Designing a nanobody against an ArnR1-like winged helix domain

The target is an ArnR1-like winged helix-turn-helix domain-containing protein from Methanosarcinales, and the sequence used may be just one domain of it.

Target sequence: MRDLIITSNRNYNGDILRKDRSRWEIVQDLLKVTKEEKKVKKTRIMQGAYLDWRNFQRYFVFLLEEGLIENCDSNCYEITKRGEELIRRLDQVDEILNRKV

Starting binder, a 113-residue nanobody: QVQLQESGGGLVQPGGSLRLSCAASGTTSSLRIYGWYRQAPGKERELVASIYSSGRLKYAESVEGRFTISRDNVKNTLYLQMNSLKPEDTAMYYCRDQLTDSWGQGTQVTVSS

Structure prediction before any mutation:
């Protein structure tokens, strides 16, 4: 497994690296990119979360509709307080679930 | 493809009121996430107010308490009620579909004595 990942970024283990993240992992990644870059263009959010255009559009609509991100002035997006709160809650869930030994 | 047409701009004295309308047509069946923006001469376009599908509203600090955004889903029309107008509210006002990044042509609001 590890050797295949190391030797093929686009091969069989590129499929593992491109395995569907859970919906909430993708949302978490999108929100973190938006938070870190502040006042960020749509294309930068897509690129930073490693999504293709079609998948990105679905999640982007969801983020705006739920008020997790919002437009800033003319051509940018920024995270909302709701979006930051969601990051915190998802991080707490991840911490609990990943503490197992 | 959504098409947006603003109306209702004009000349008004300080302290006056105007109501802007934005008619949406095309492939949309209802208003989802829309906003009013404005651009004063020599300034960048700024957000004035947004309305989300949930009914959540957002206002710029400079207009809160004076402006009210609303929508009529039957008429597919977005409104901006502007009260207690000030000279600094003078600008071209645009509506925008924030999901598709579609803009209207704008309507001029001028507040002067």
């Amino acid at each position: 497994m590890r050797d295949l990942i190391i030797t093929s970024n686009r091969n069989y283990n590129g499929d593992i690296l491109r395995k569907d993240r859970s919906r909430w992992e993708i949302v978490q990644d999108l929100l973190k990119v938006t938070k870190e870059e502040k006042k960020v263009k749509k294309t930068r959010i897509m690129q930073g979360a490693y999504l293709d255009w079609r998948n990105f559009q679905r999640y982007f609509v969801f983020l705006l509709e739920e008020g997790l991100i919002e437009n800033c002035d003319s051509n940018c997006y920024e995270i909302t307080k709701r979006g930051e709160e969601l990051i915190r809650r998802l991080d707490q869930v991840d911490e609990i679930l990943n503490r197992k030994v | 493809q959504v098409q947006l047409q603003e109306s209702g701009g004009g000349l008004v004295q300080p302290g006056g009121s105007l109501r802007l309308s934005c008619a949406a047509s095309g492939t949309t069946s209802s208003l989802r996430i829309y906003g009013w923006y404005r651009q004063a001469p020599g300034k960048e376009r700024e957000l004035v107010a947004s309305i989300y599908s949930s009914g959540r509203l957002k206002y710029a600090e400079s207009v809160e308490g004076r402006f009210t955004i609303s929508r009529d889903n039957v008429k597919n029309t977005l409104y901006l009620q502007m009260n207690s107008l000030k000279p600094e509210d003078t600008a071209m006002y645009y509506c925008r579909d924030q999901l598709t990044d579609s803009w209207g042509q704008g309507t001029q609001v001028t507040v002067s004595s």

The site includes the target's helical residues Val61, Leu64, Glu65 and Glu66, strand residues Ile69 to Asp73, Tyr77 and Glu78, and loop residues Gly67, Ser74 and Thr80. Numbering runs sequentially along each chain, without an antibody numbering scheme.

Nothing here has been measured, and every structure and outcome is a computed prediction. Each candidate is built from and compared with the reference, the leading design at that point. The first reference is the starting nanobody, which the model cannot place reliably on the target.

1. Q: What does Tyr52Arg do in the binder's CDR2? A: It is predicted to impair binding. A positive side chain might seem suited to an acidic site, but neither version docks reliably, so no contact explains the result. Tyr52 stays.

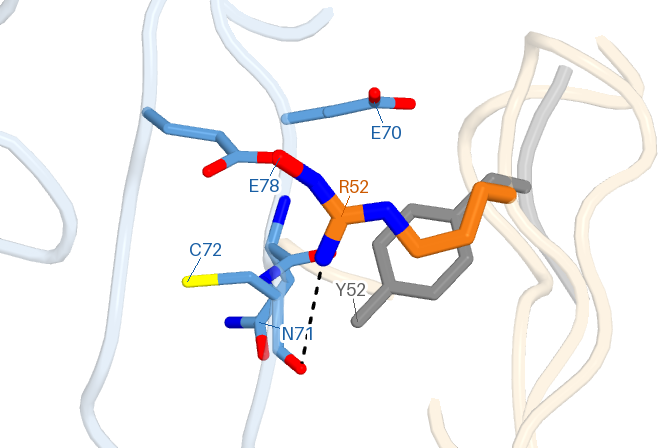
Tyr52Arg near target Glu70, Asn71, Cys72 and Glu78, with the old binder laid onto the new pose, the old side chain gray, the new one orange and target residues blue. Throughout, dashed lines are the polar contacts of just the one model drawn; some don't hold up in repeat predictions, and the text doesn't count them.

2. Q: How does the binder fare with Arg32Leu in CDR1 and Leu99Ile in CDR3? A: Predicted affinity is about the same. Where the reference has no defined interface, Ile99 now rests against target Val61 and makes a backbone hydrogen bond to target Gln57, while Leu32 finds no lasting partner. This foothold brings no clear advantage, and neither replacement is kept.

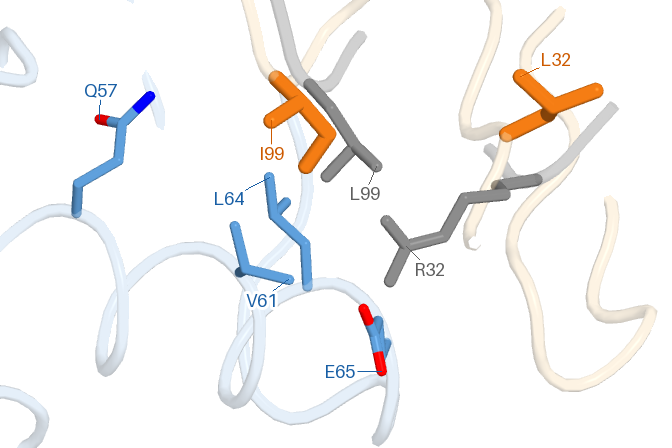
Leu99Ile and Arg32Leu with target Gln57, Val61, Leu64 and Glu65.

3. Q: What follows from Asp101Ser in CDR3? A: Predicted affinity falls. Removing a negative charge could in principle ease the approach to an acidic surface, yet the binder's position remains uncertain and the cause of the decline is unclear. Asp101 is retained.

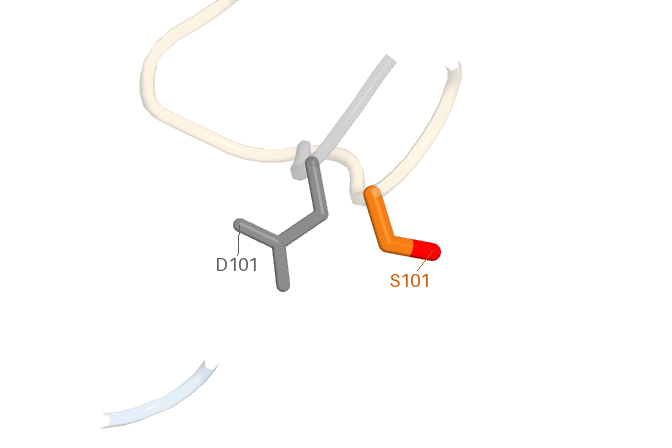
Asp101Ser, with the old binder laid onto the new pose and no target residue close enough to draw.

4. Q: And Asp101Ala? A: This is predicted to destabilize the complex, and it is discarded. Again there is no dependable pose to inspect. With both small, neutral side chains faring worse, the aspartate may help shape the binder's own loop, though that is only an inference.

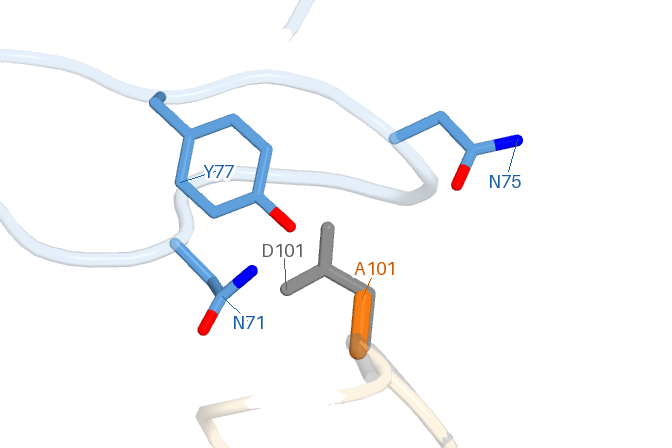
Asp101Ala near target Asn71, Asn75 and Tyr77, with the old binder laid onto the new pose.

5. Q: What is the effect of Arg32Ser in CDR1? A: Predicted binding is essentially unchanged. Trading a long, charged side chain for a short, polar one leaves the docking unresolved, and the reference stands.

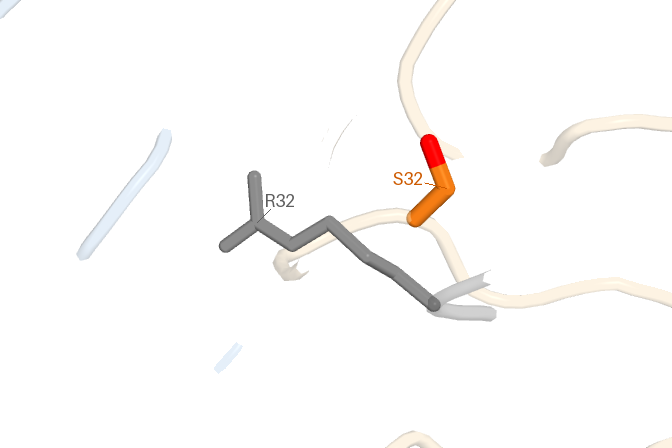
Arg32Ser, with the old binder laid onto the new pose and no target residue within drawing range.

6. Q: What happens when Arg32Tyr in CDR1 joins Gln98Thr in CDR3? A: The pair is predicted to impair binding. Neither the aromatic ring nor the shorter polar side chain yields a trustworthy interface, and their effects cannot be separated. Both are dropped.

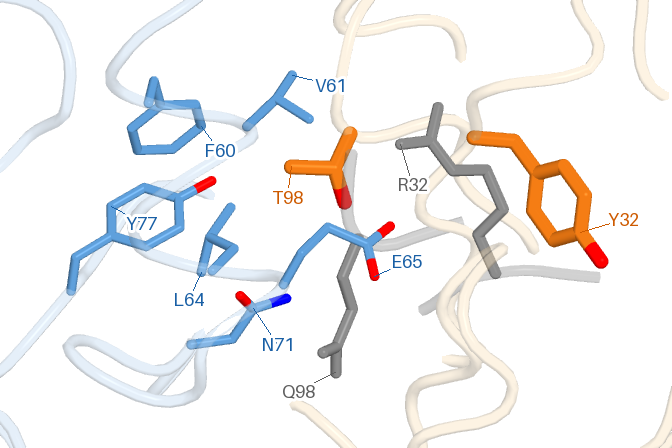
Gln98Thr and Arg32Tyr with target Phe60, Val61, Leu64, Glu65, Asn71 and Tyr77.

7. Q: Where do Ile33Leu in CDR1 and Asp101Leu in CDR3 lead? A: Predicted affinity falls, so the starting design remains the reference. No settled pose offers an explanation. The earlier replacements of Asp101 make that position a suspect, but Leu33 could also contribute.

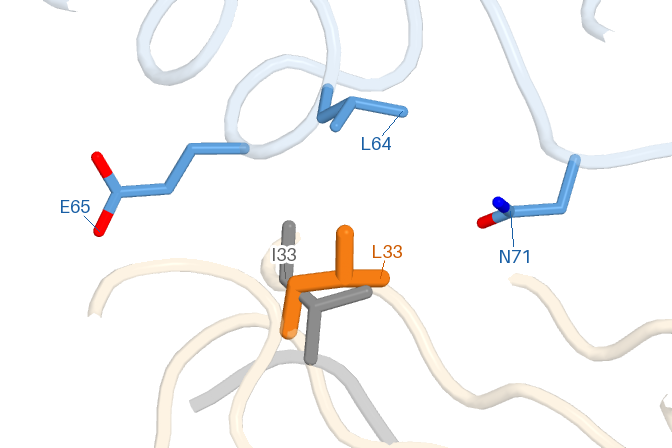
Ile33Leu with target Leu64, Glu65 and Asn71.

8. Q: What comes of Ile33Tyr in CDR1 together with Leu99Ile in CDR3? A: Predicted affinity rises sharply, and this candidate becomes the reference. A defined interface appears, with Tyr33 lying against target Leu64 and Glu70 and hydrogen bonding to Asn71, including its backbone. Ile99 nestles against Val61, Leu64 and Glu65 on the target's helix. Tyrosine plausibly suits the meeting of helix and strand because it offers both a broad ring and a polar tip. Ile99 brought no gain alongside Leu32 in candidate 2, which points toward Tyr33 without isolating it.

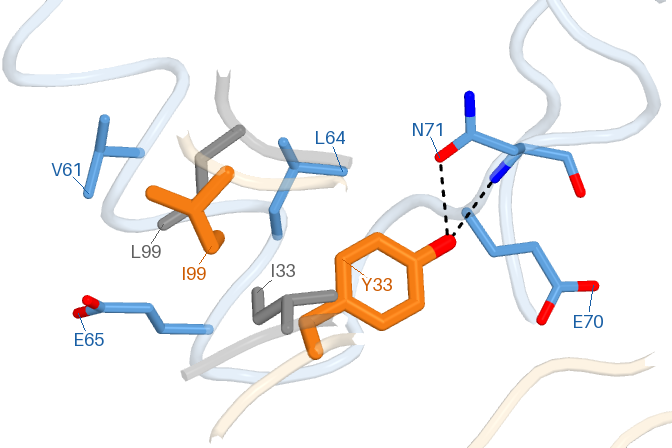
Leu99Ile and Ile33Tyr with target Val61, Leu64, Glu65, Glu70 and Asn71.

9. Q: What does Tyr33Asp do to this reference? A: It is predicted to destabilize the complex severely. Asp33 only grazes target Leu64, giving up the tyrosine's contact with Glu70 and its bonds to Asn71. Elsewhere, binder Arg32 loses its salt bridge to Glu65, and Tyr52 its hydrogen bond to Glu70. New contacts from binder Tyr37 and Tyr52 to Asn71, and from Leu47 to Asp73, do not compensate. A short acid probably cannot fill the ring's space and may be repelled by Glu70. Tyr33 stays.

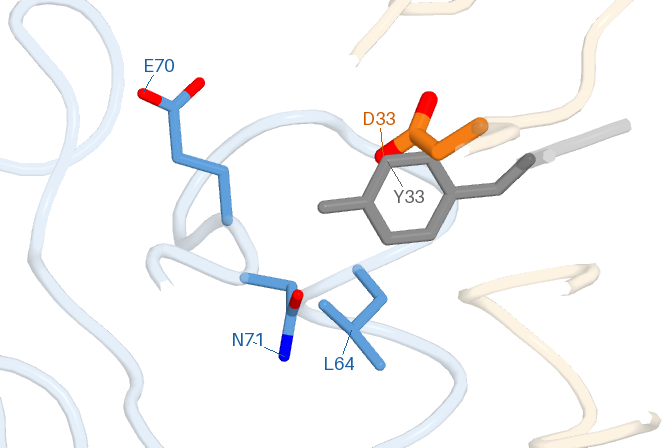
Tyr33Asp with target Leu64, Glu70 and Asn71.

10. Q: How do Lys58Arg in CDR2 and Gln98Trp in CDR3 perform? A: Predicted affinity falls steeply, and both are rejected. In the reference, Lys58 forms salt bridges with target Glu70 and Glu78 and a hydrogen bond to the Asn71 backbone, while Gln98 just brushes Leu64 and Asn71. The candidate no longer docks reliably. Tryptophan may be too bulky, or arginine may fit the lysine's niche poorly despite sharing its charge.

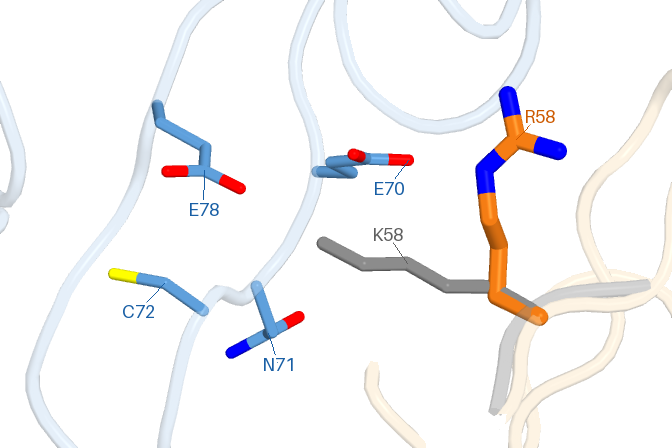
Lys58Arg near target Glu70, Asn71, Cys72 and Glu78, with the candidate laid onto the earlier design's pose.

11. Q: What about Tyr33Ser in CDR1 with Arg96Phe in CDR3? A: They are predicted to impair binding greatly, and the reference holds. The defined pose disappears, taking with it Tyr33's contacts and Arg96's hydrogen bond to the backbone of target Ser74. Serine has a hydroxyl but lacks tyrosine's reach, and phenylalanine's side chain cannot donate a hydrogen bond, so either could be responsible.

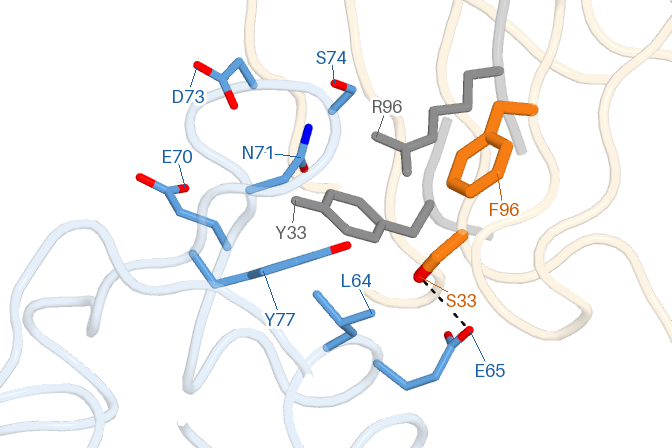
Tyr33Ser and Arg96Phe with target Leu64, Glu65, Glu70, Asn71, Asp73, Ser74 and Tyr77.

12. Q: What does Arg32Leu do as a single replacement? A: Predicted affinity holds roughly steady. Leucine keeps arginine's contact with target Glu65 but cannot form its salt bridge, and binder Arg96 gains contact with Ser74. The charge at position 32 therefore seems dispensable. With no clear gain, Arg32 remains.

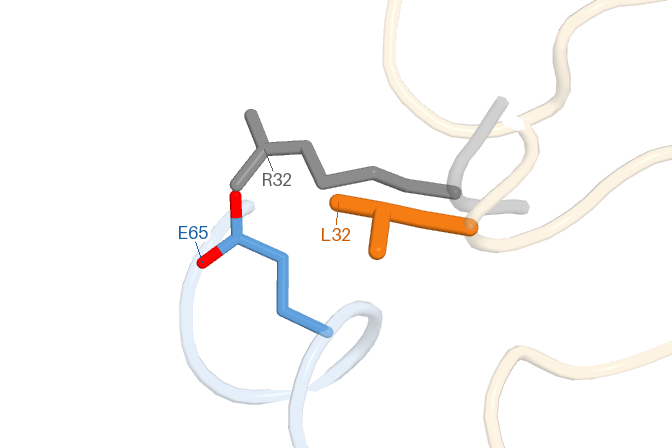
Arg32Leu with target Glu65.

13. Q: How does the complex respond to Arg32Lys in CDR1 and Gln98Asn in CDR3? A: The pair is predicted to stabilize it, and both enter the reference. Lys32 preserves the contact and salt bridge with target Glu65, and Asn98, like glutamine, only skims Leu64 and Asn71. The visible change is at binder Tyr52, which gives up its hydrogen bond to Glu70, settles against Gly67 and bonds to the Ile69 backbone. The smaller side chains may let the binder seat differently, but neither can be credited alone.

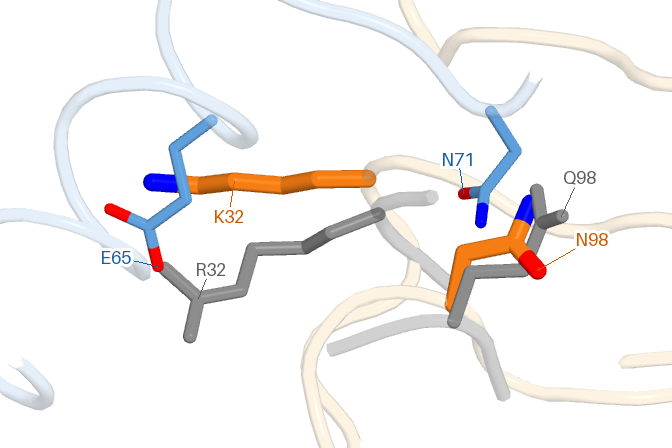
Arg32Lys and Gln98Asn with target Glu65 and Asn71.

14. Q: What results from Tyr52His in CDR2? A: It is predicted to improve binding and is carried forward. His52 still rests against target Gly67, but exchanges tyrosine's hydrogen bond to the Ile69 backbone for bonds to the backbone of Leu64, Glu65 and Gly67. The end of a helix exposes carbonyl oxygens, and a compact ring with a donor nitrogen plausibly fits among them. Arginine, also a donor, fared worse in the undocked starting design, so shape and context probably matter too.

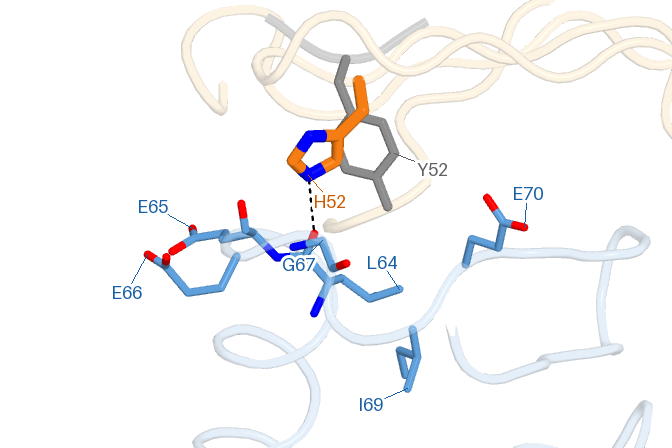
Tyr52His with target Leu64, Glu65, Glu66, Gly67, Ile69 and Glu70.

15. Q: What do Tyr33Leu in CDR1 and Ile99Val in CDR3 do together? A: Predicted affinity falls a long way, and neither is adopted. Leu33 makes only glancing contact with target Leu64 and Asn71, losing the ring's packing and its hydrogen bond to the Asn71 backbone. Val99 keeps isoleucine's contacts with Val61 and Glu65, and binder Asn98 moves against Asn71. Position 33 is the likelier cause, suggesting that hydrophobicity alone is insufficient there, though valine's share is unknown.

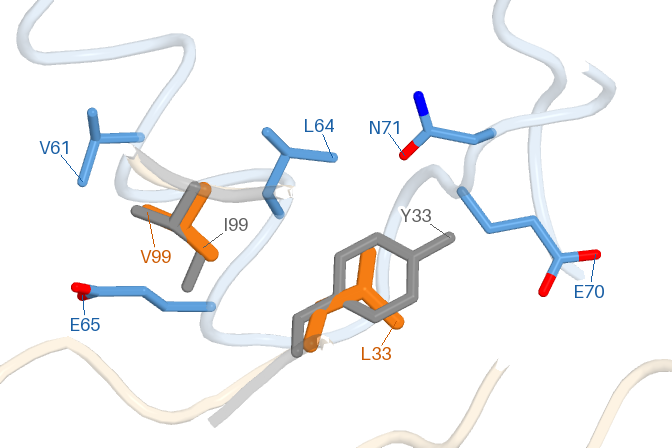
Ile99Val and Tyr33Leu with target Val61, Leu64, Glu65, Glu70 and Asn71.

16. Q: What is the outcome of Arg96Leu in CDR3? A: It is predicted to destabilize the complex. Arg96 lies against target Ser74 and hydrogen bonds to its backbone, whereas Leu96 has no persistent contact. Reaching this loop seems to take a long, polar side chain, and Arg96 stays.

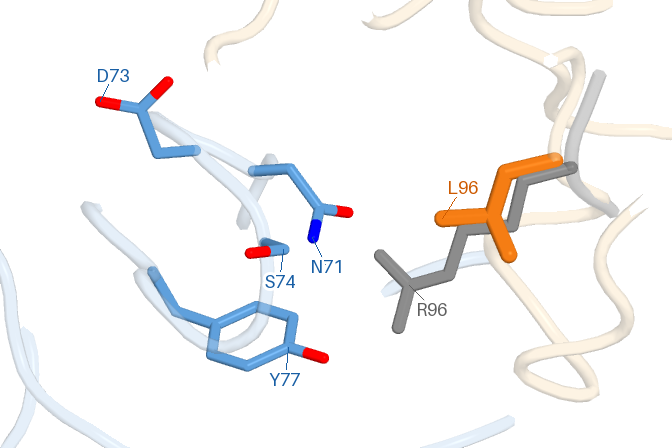
Arg96Leu with target Asn71, Asp73, Ser74 and Tyr77.

17. Q: How does Arg56Lys in CDR2 compare? A: There is little change in predicted affinity. Lysine forms a salt bridge with target Glu70 just as arginine does, suggesting that either positive group serves here. The reference keeps Arg56.

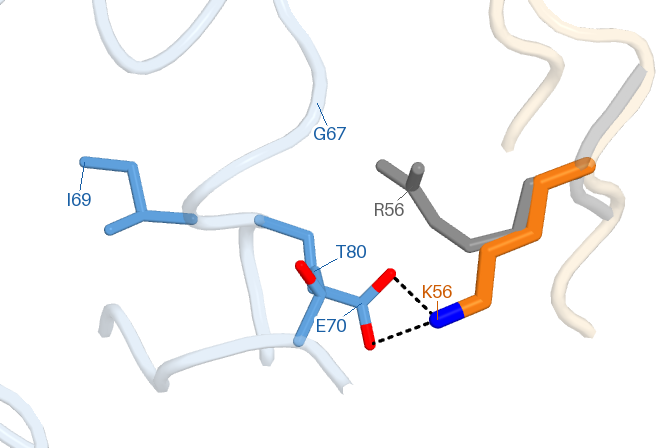
Arg56Lys with target Gly67, Ile69, Glu70 and Thr80.

18. Q: What happens with Lys58His in CDR2 and Ile99Arg in CDR3? A: The combination is predicted to impair binding heavily and is set aside. His58, shorter and mostly uncharged, loses lysine's salt bridges to target Glu70 and Glu78 and finds no other regular partner. Arg99 stays against Glu65 and adds a salt bridge to it, but loses isoleucine's nonpolar contact with Val61. Either loss could outweigh the new charge pair.

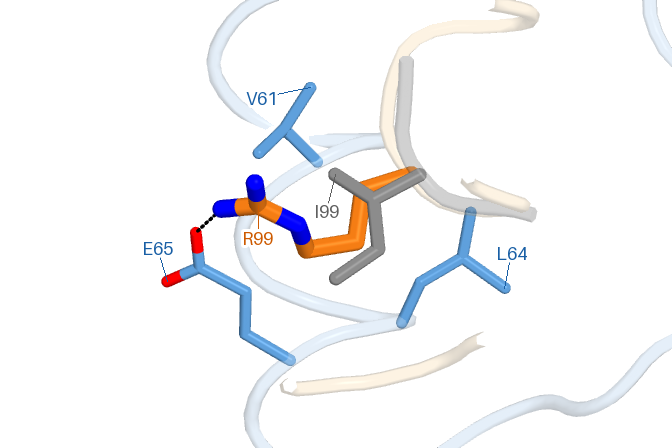
Ile99Arg with target Val61, Leu64 and Glu65.

The best design overall is candidate 14, carrying Arg32Lys, Ile33Tyr, Tyr52His, Gln98Asn and Leu99Ile. Its predicted binding is far better than that of the start, and its interface is modelled with confidence.

Final sequence: QVQLQESGGGLVQPGGSLRLSCAASGTTSSLKYYGWYRQAPGKERELVASIHSSGRLKYAESVEGRFTISRDNVKNTLYLQMNSLKPEDTAMYYCRDNITDSWGQGTQVTVSS

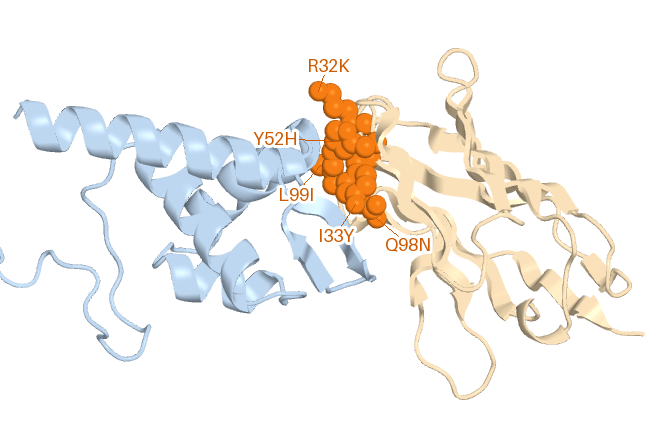
The whole final complex, with the target pale blue, the binder pale orange and side chains that differ from the start as orange spheres.

What the predictions favor is a binder that spans the target's helix end and the neighbouring strands. The clearest preference is for tyrosine at binder position 33, covering target Leu64 and Glu70 and bonding to the Asn71 backbone. Histidine at 52 suits the exposed backbone around Gly67, and isoleucine at 99 offers a nonpolar surface to Val61 and Glu65.

On the strands, the favored arrangement is arginine or lysine at binder position 56 facing target Glu70, and lysine at 58 joining Glu70 and Glu78. Binder Arg96 reaches the Ser74 loop, with framework Tyr37 and Trp103 also against Ser74, and Leu47 meeting Cys72 and Asp73. Position 32 is more tolerant, and in the final model Lys32 touches Glu65 without a salt bridge. Asn98 accompanies it but has no established role of its own.

The predictions argue against a short or purely aliphatic residue at 33 and a hydrophobic one at 96. Replacing Lys58, enlarging 98 to tryptophan and putting arginine at 99 also deserve caution, though each is tested only in a pair. Asp101 is best left alone on the limited evidence from the starting design. Acidic as this site is, extra positive charge appears to be no substitute for a side chain that fits.